Scientist: The target is an HPr-rel-A system PqqD family peptide chaperone from Undibacterium: MSHIIKKNPPLSPLWSLASPAQLCIRVWEDDETAVVYDARSGDTHLIEPLGLAILSLLRDEPHNIASINLQLTSLYAPEDHVSIFDLIPTVLRDMHDVGLIVEIPA

The starting design is an 82-residue minibinder: MSSEKFLDKAEFVAELLLESGKISEENSIHISGSYENAEEEAENFISAFEKLGLDAEVIEEEPKSDTRVTYRIEIYRSRRRR

In silico complex, binder last:
């Protein structure tokens, strides 16, 4: 029994947009912000630059936290990396709490 | 603070809410961030809506952590038509 299965570490969840067809996203590139209108609830969300960067990645495909960190490395100066990477989990949670993104199994 | 950048955003939101029939009902605008940043953004957004002839106010403050908050803003048709 014990020799049959190699235990894998838990996989990080994939993040995906919740109901992409129901989200109306408009981007203002001059200040790197966006407004997301959620037709499911009628709610509107003001999205800060880090949230917009994450949402842009998720519009293309699902990502886990490691791939989000990797992709965002090219968007920020190295001196900002520590502060940005510390914020990413919090921004993901905020967007998840308001229903913009969901976890899906890896 | 200059609300010109927020005016374009407020206009987009107002047009969507007007076309959907959701102004003065169960619509809300969510602004998340640190307490200082989110409060300032909420004030700018409210000011932008008022320039468009709509009343707006924060109806709920939802703490997310010791340092982060979400404000919910509702928008109403102004009784004073500018």
């Amino acid at each position: 029994m014990s020799h049959i299965i190699k235990k894998n570490p838990p996989l990080s969840p994939l993040w995906s947009l919740a109901s992409p067809a129901q989200l109306c996203i408009r981007v203002w590139e001059d200040d790197e912000t966006a407004v997301v209108y959620d037709a499911r609830s009628g709610d509107t969300h003001l999205i800060e630059p880090l949230g917009l960067a994450i949402l842009s990645l998720l519009r293309d495909e699902p990502h886990n936290i490691a791939s989000i960190n990797l992709q965002l490395t090219s968007l920020y100066a190295p001196e900002d990396h520590v502060s940005i990477f510390d914020l990413i989990p919090t921004v993901l949670r905020d967007m998840h709490d308001v229903g913009l993104i969901v976890e899906i199994p890896a | 603070m200059s609300s010109e950048k927020f005016l374009d955003k407020a206009e987009f939101v107002a047009e969507l809410l007007l076309e959907s029939g959701k102004i003065s009902e169960e619509n809300s605008i969510h602004i998340s961030g640190s307490y200082e940043n989110a409060e300032e953004e909420a004030e700018n957004f409210i000011s932008a809506f008022e320039k468009l002839g709509l009343d707006a106010e924060v109806i709920e403050e939802e703490p997310k952590s010791d340092t982060r908050v979400t404000y919910r803003i509702e928008i109403y048709r102004s009784r004073r038509r500018r």

How does it sit?

Colleague: Every structure and outcome here is computed by a predictive model, not measured. The binder's first helix lays K9, F12, V13 and L16 across a target sheet bearing W28, V35, Y37, T44 and L46. Its first strand pairs with the target's backbone at T44 and L46, while binder K64 and R68 reach acidic side chains.

Scientist: Which is predicted to bind more strongly, K9H/F12Y or the starting design?

Colleague: The starting design, by prediction. Its K9 lies against target W28, V35 and L46 and forms a salt bridge with D31, while its F12 rests on target R26, W28 and V35. The candidate has no reliable pose, so new contacts can't be read.

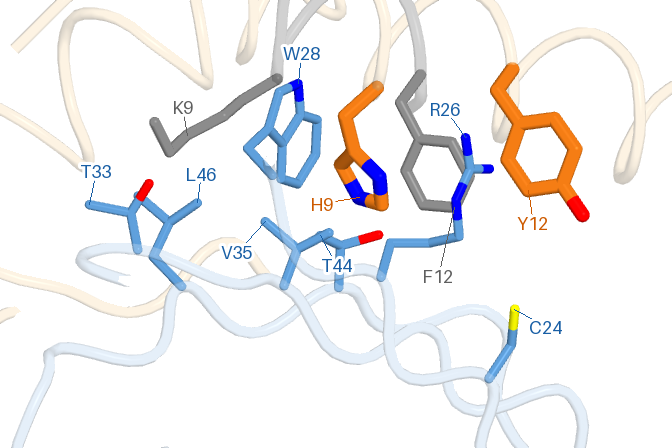
K9H/F12Y near target W28 and V35, with old side chains gray, new ones orange and target residues blue. In every panel, a dashed line is a polar contact in that particular model; a bond that most other predictions lack is treated as absent in the text.

Scientist: Is K9R/F12L deleterious?

Colleague: Yes, severely so in the prediction. Arginine keeps the charge and leucine stays hydrophobic, yet the pose is again uncertain. Losing the aromatic ring beside target W28 may matter, but the changes can't be separated.

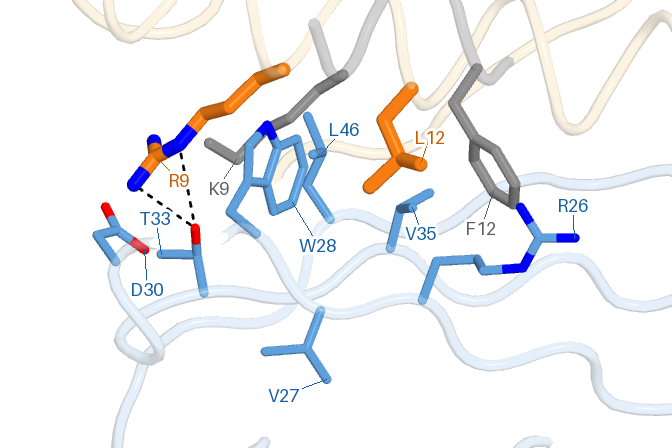
K9R/F12L with target R26, W28 and V35.

Scientist: Which way does N37K shift predicted affinity?

Colleague: Neither way, probably. Binder N37, in the second helix, has no lasting contact, and lysine only grazes target E48 and P49. The parent sequence stays.

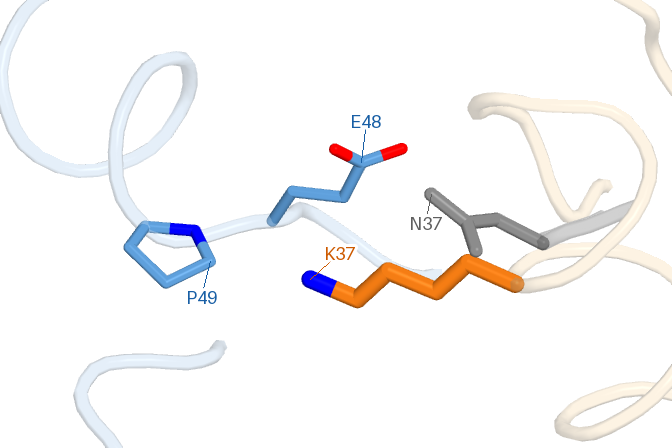
N37K with target E48 and P49.

Scientist: Is F12A/H30N a gain, a loss or neutral?

Colleague: A predicted loss. Alanine removes the helix's ring, and asparagine replaces a strand histidine that hydrogen-bonds to target D43 and leans on H45. With no dependable pose, either could be responsible.

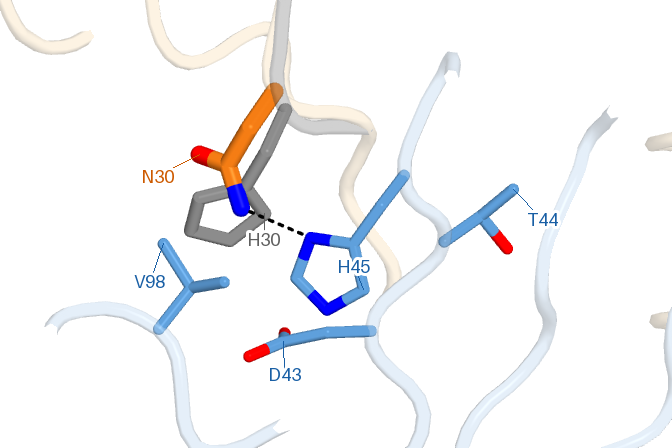
H30N with target D43 and H45.

Scientist: Is K9M favourable?

Colleague: Yes, it is predicted to be, and it becomes the parent sequence. Methionine gives up the salt bridge to target D31 and hydrogen bond to T33, but still packs against W28, V35 and L46. That greasy patch probably prefers an uncharged chain. Meanwhile, binder K5 takes over the D31 bridge and binder D8 meets target W28.

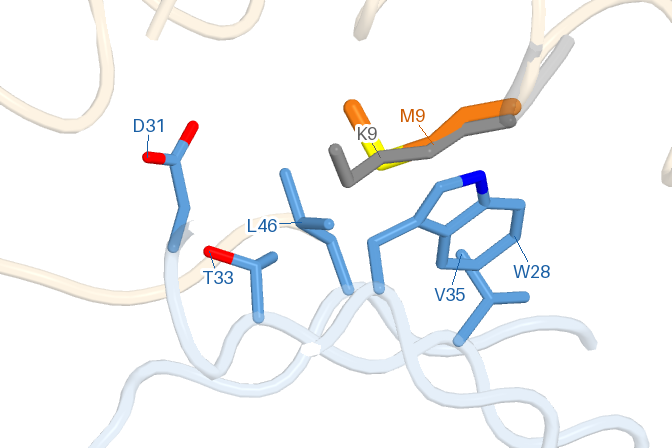
K9M with target W28, V35 and L46.

Scientist: How does S28R/K64R rank against the new parent sequence?

Colleague: It appears stronger in the model, so both changes carry forward. Binder R28 preserves strand pairing with target T44 and adds a backbone-mediated hydrogen bond to D43. In the loop, K64 bridged to target D97; arginine's broad charged tip also reaches D94, despite the like charge of target R93 nearby. Either change could supply the benefit.

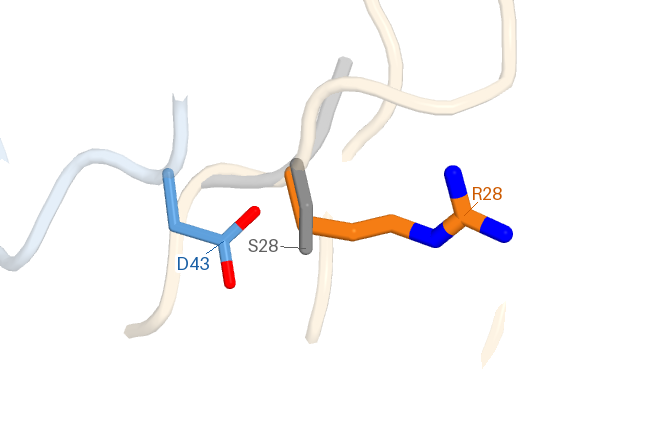
S28R with target D43.

Scientist: Is S78P expected to harm binding?

Colleague: No, it is predicted neutral and isn't kept. Neither residue holds a contact from this loop near the binder's end.

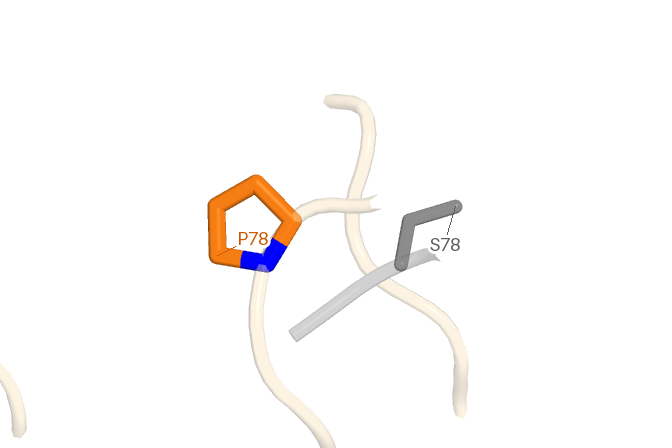
S78P, with no target residue close enough to draw.

Scientist: In which direction does N27D move computed affinity?

Colleague: Downward, the model suggests. In the parent sequence, loop residue N27 hydrogen-bonds to the backbone of target G42. Aspartate merely brushes S41 and G42, plausibly because it lacks asparagine's hydrogen-bond donor.

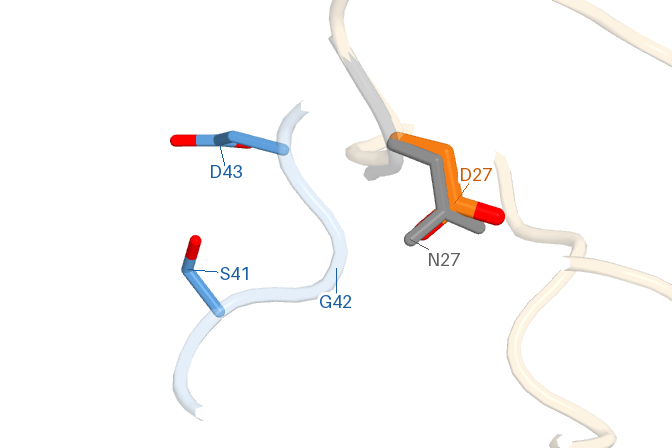
N27D with target S41, G42 and D43.

Scientist: How would you label L16E/K22M?

Colleague: As a computed loss. Glutamate still lies against target Y37, and methionine settles on target S41 and G42, where the loop lysine had little hold. Binder L17 and S20 also gain contacts with Y37. Placing a charge where leucine covered an aromatic ring may outweigh all that.

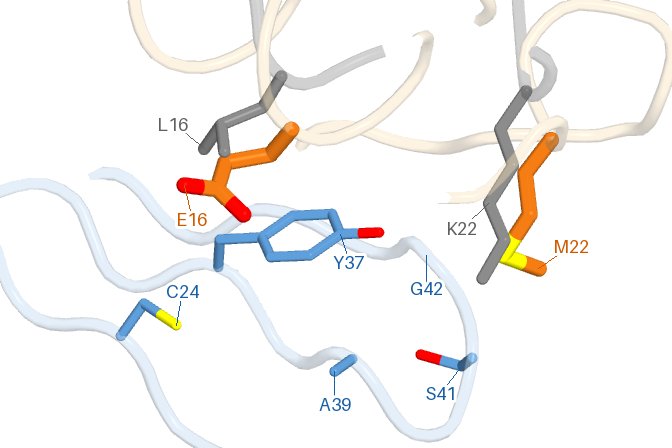
L16E/K22M with target Y37, S41 and G42.

Scientist: Does L17T/H30K help?

Colleague: No, predicted binding falls steeply. Binder position 17 hardly reaches the target with either residue. K30 keeps the strand pairing, forms a salt bridge with target D43 and touches H45 and V98, so contacts don't explain the fall. Threonine might weaken the helix, or lysine fit less well than histidine's ring.

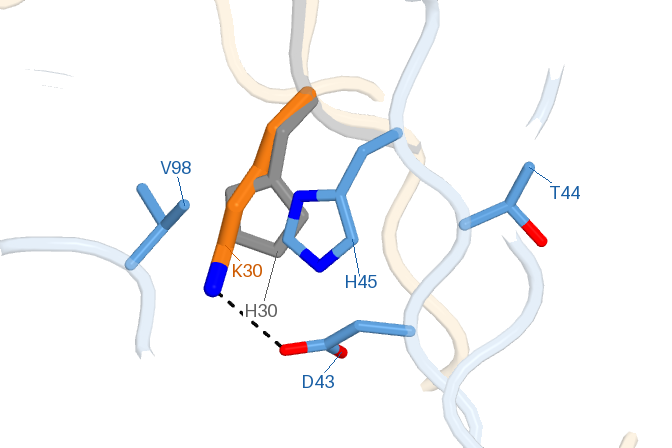
H30K with target D43, H45 and V98.

Scientist: Which is expected to be stronger, M9L/R72V or the parent sequence?

Colleague: The parent sequence, as modelled. Its M9 spans target W28, T33, V35 and L46, whereas leucine keeps only V35, suggesting that reach matters alongside hydrophobicity. R72V, in the third strand, also removes a faint contact with target V98 and may contribute.

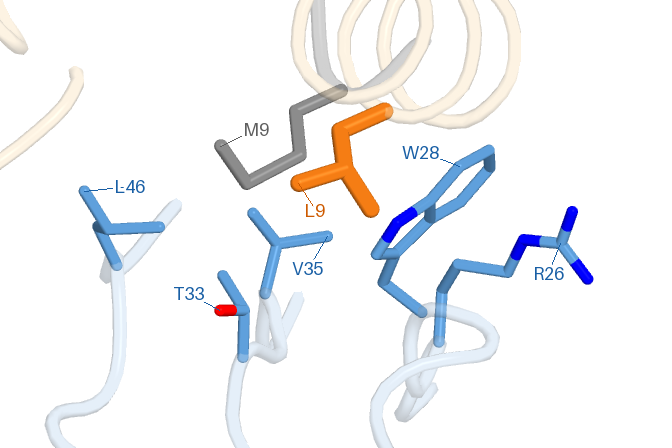
M9L with target W28, T33, V35 and L46.

Scientist: Is K5R/F12M detrimental?

Colleague: Yes, the predicted loss is large. Binder position 5 trades a salt bridge with target D30 for packing on W28 and a hydrogen bond to T33. Methionine retains the phenylalanine's neighbours, target R26 and V35, and touches W28. Contacts alone don't account for this; perhaps a flexible chain replaces a flat ring poorly.

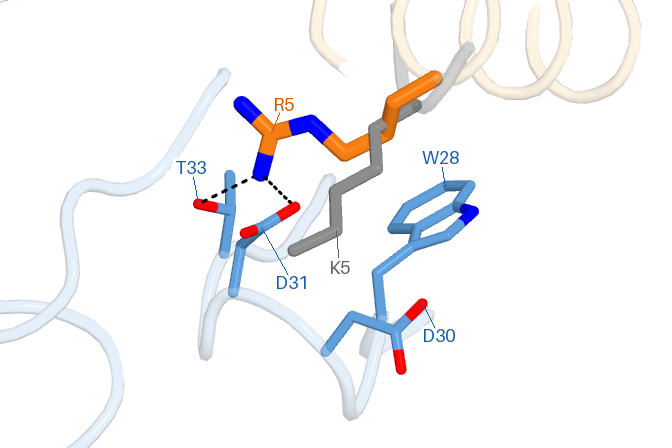
K5R with target W28, D30 and T33.

Scientist: What does G21P/K22V do to predicted affinity?

Colleague: It likely drops, according to the model. Binder position 21 makes no stable contact either way, and valine loses lysine's light touch on target Y37, A39 and G42. Proline could also strain a loop that relies on glycine's flexibility.

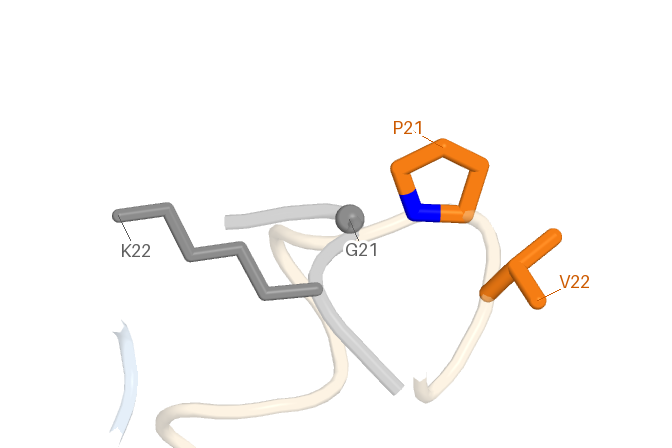
G21P/K22V, with the old binder laid onto the new pose and no target residue close enough to draw.

Scientist: Gain, loss or neutral for E26Y?

Colleague: Neutral in the prediction, so the parent sequence stands. The loop glutamate only skims target D43, and tyrosine finds no steady partner.

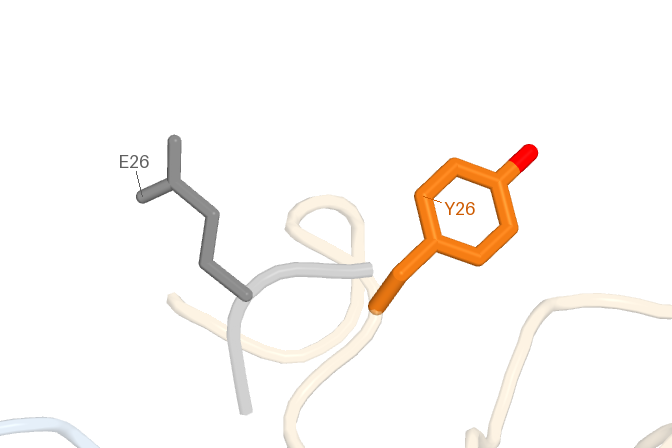
E26Y, with the old binder laid onto the new pose and no target residue close enough to draw.

Scientist: Is S34F/N37K advantageous?

Colleague: Yes, binding is predicted to improve, and this becomes the parent sequence. Binder S34, in the first strand, had no lasting contact; phenylalanine reaches L87 on a target helix, adding hydrophobic packing. K37 stays unengaged and was neutral alone in an earlier candidate, so F34 is the likelier cause.

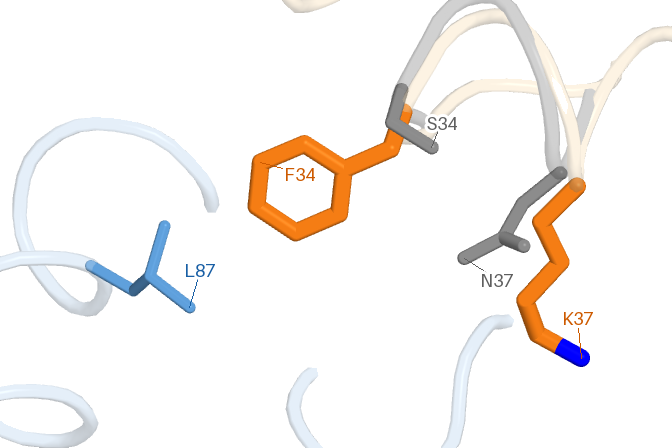
S34F/N37K with target L87.

Scientist: How does K5E compare with that parent sequence?

Colleague: They look equivalent in the model, and K5 stays. Glutamate still rests on target W28, but loses the T33 contact and D30 salt bridge and sits near acidic E29 and D30. This charge pairing apparently matters little.

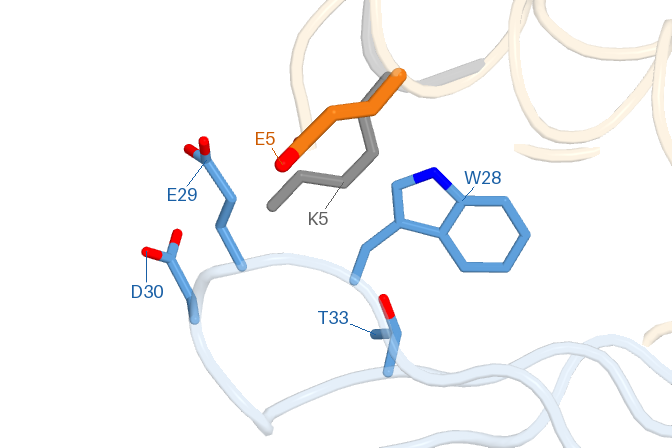
K5E with target W28, E29 and D30.

Scientist: Which design is best overall?

Colleague: The one carrying K9M/S28R/S34F/N37K/K64R, which has a confidently modelled interface and is predicted to bind far better than the start: MSSEKFLDMAEFVAELLLESGKISEENRIHISGFYEKAEEEAENFISAFEKLGLDAEVIEEEPRSDTRVTYRIEIYRSRRRR

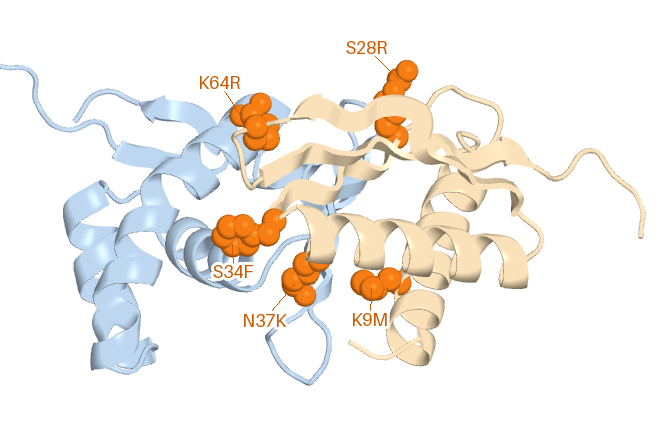
The final complex, with the target pale blue, the binder pale orange and changed side chains as orange spheres.

Scientist: What does this target want from a binder?

Colleague: The predictions favour hydrophobic cover over target W28, V35 and L46, with a long, uncharged methionine at binder position 9 and phenylalanine at 12. They also favour leucine at 16 against target Y37 and, probably, a large hydrophobe at 34 against target L87.

Along the target's strand edge, they favour backbone pairing through binder R28 and H30, with histidine meeting target D43 and H45, and asparagine rather than aspartate at binder 27. Arginines at binder 64 and 68 suit the target's acidic E48, D94 and D97.

The models argue against a charge at binder position 9, and for caution in replacing F12, L16, H30 or the G21–K22 loop, although those were only changed in pairs. Extra contacts or salt bridges alone don't ensure better predicted binding.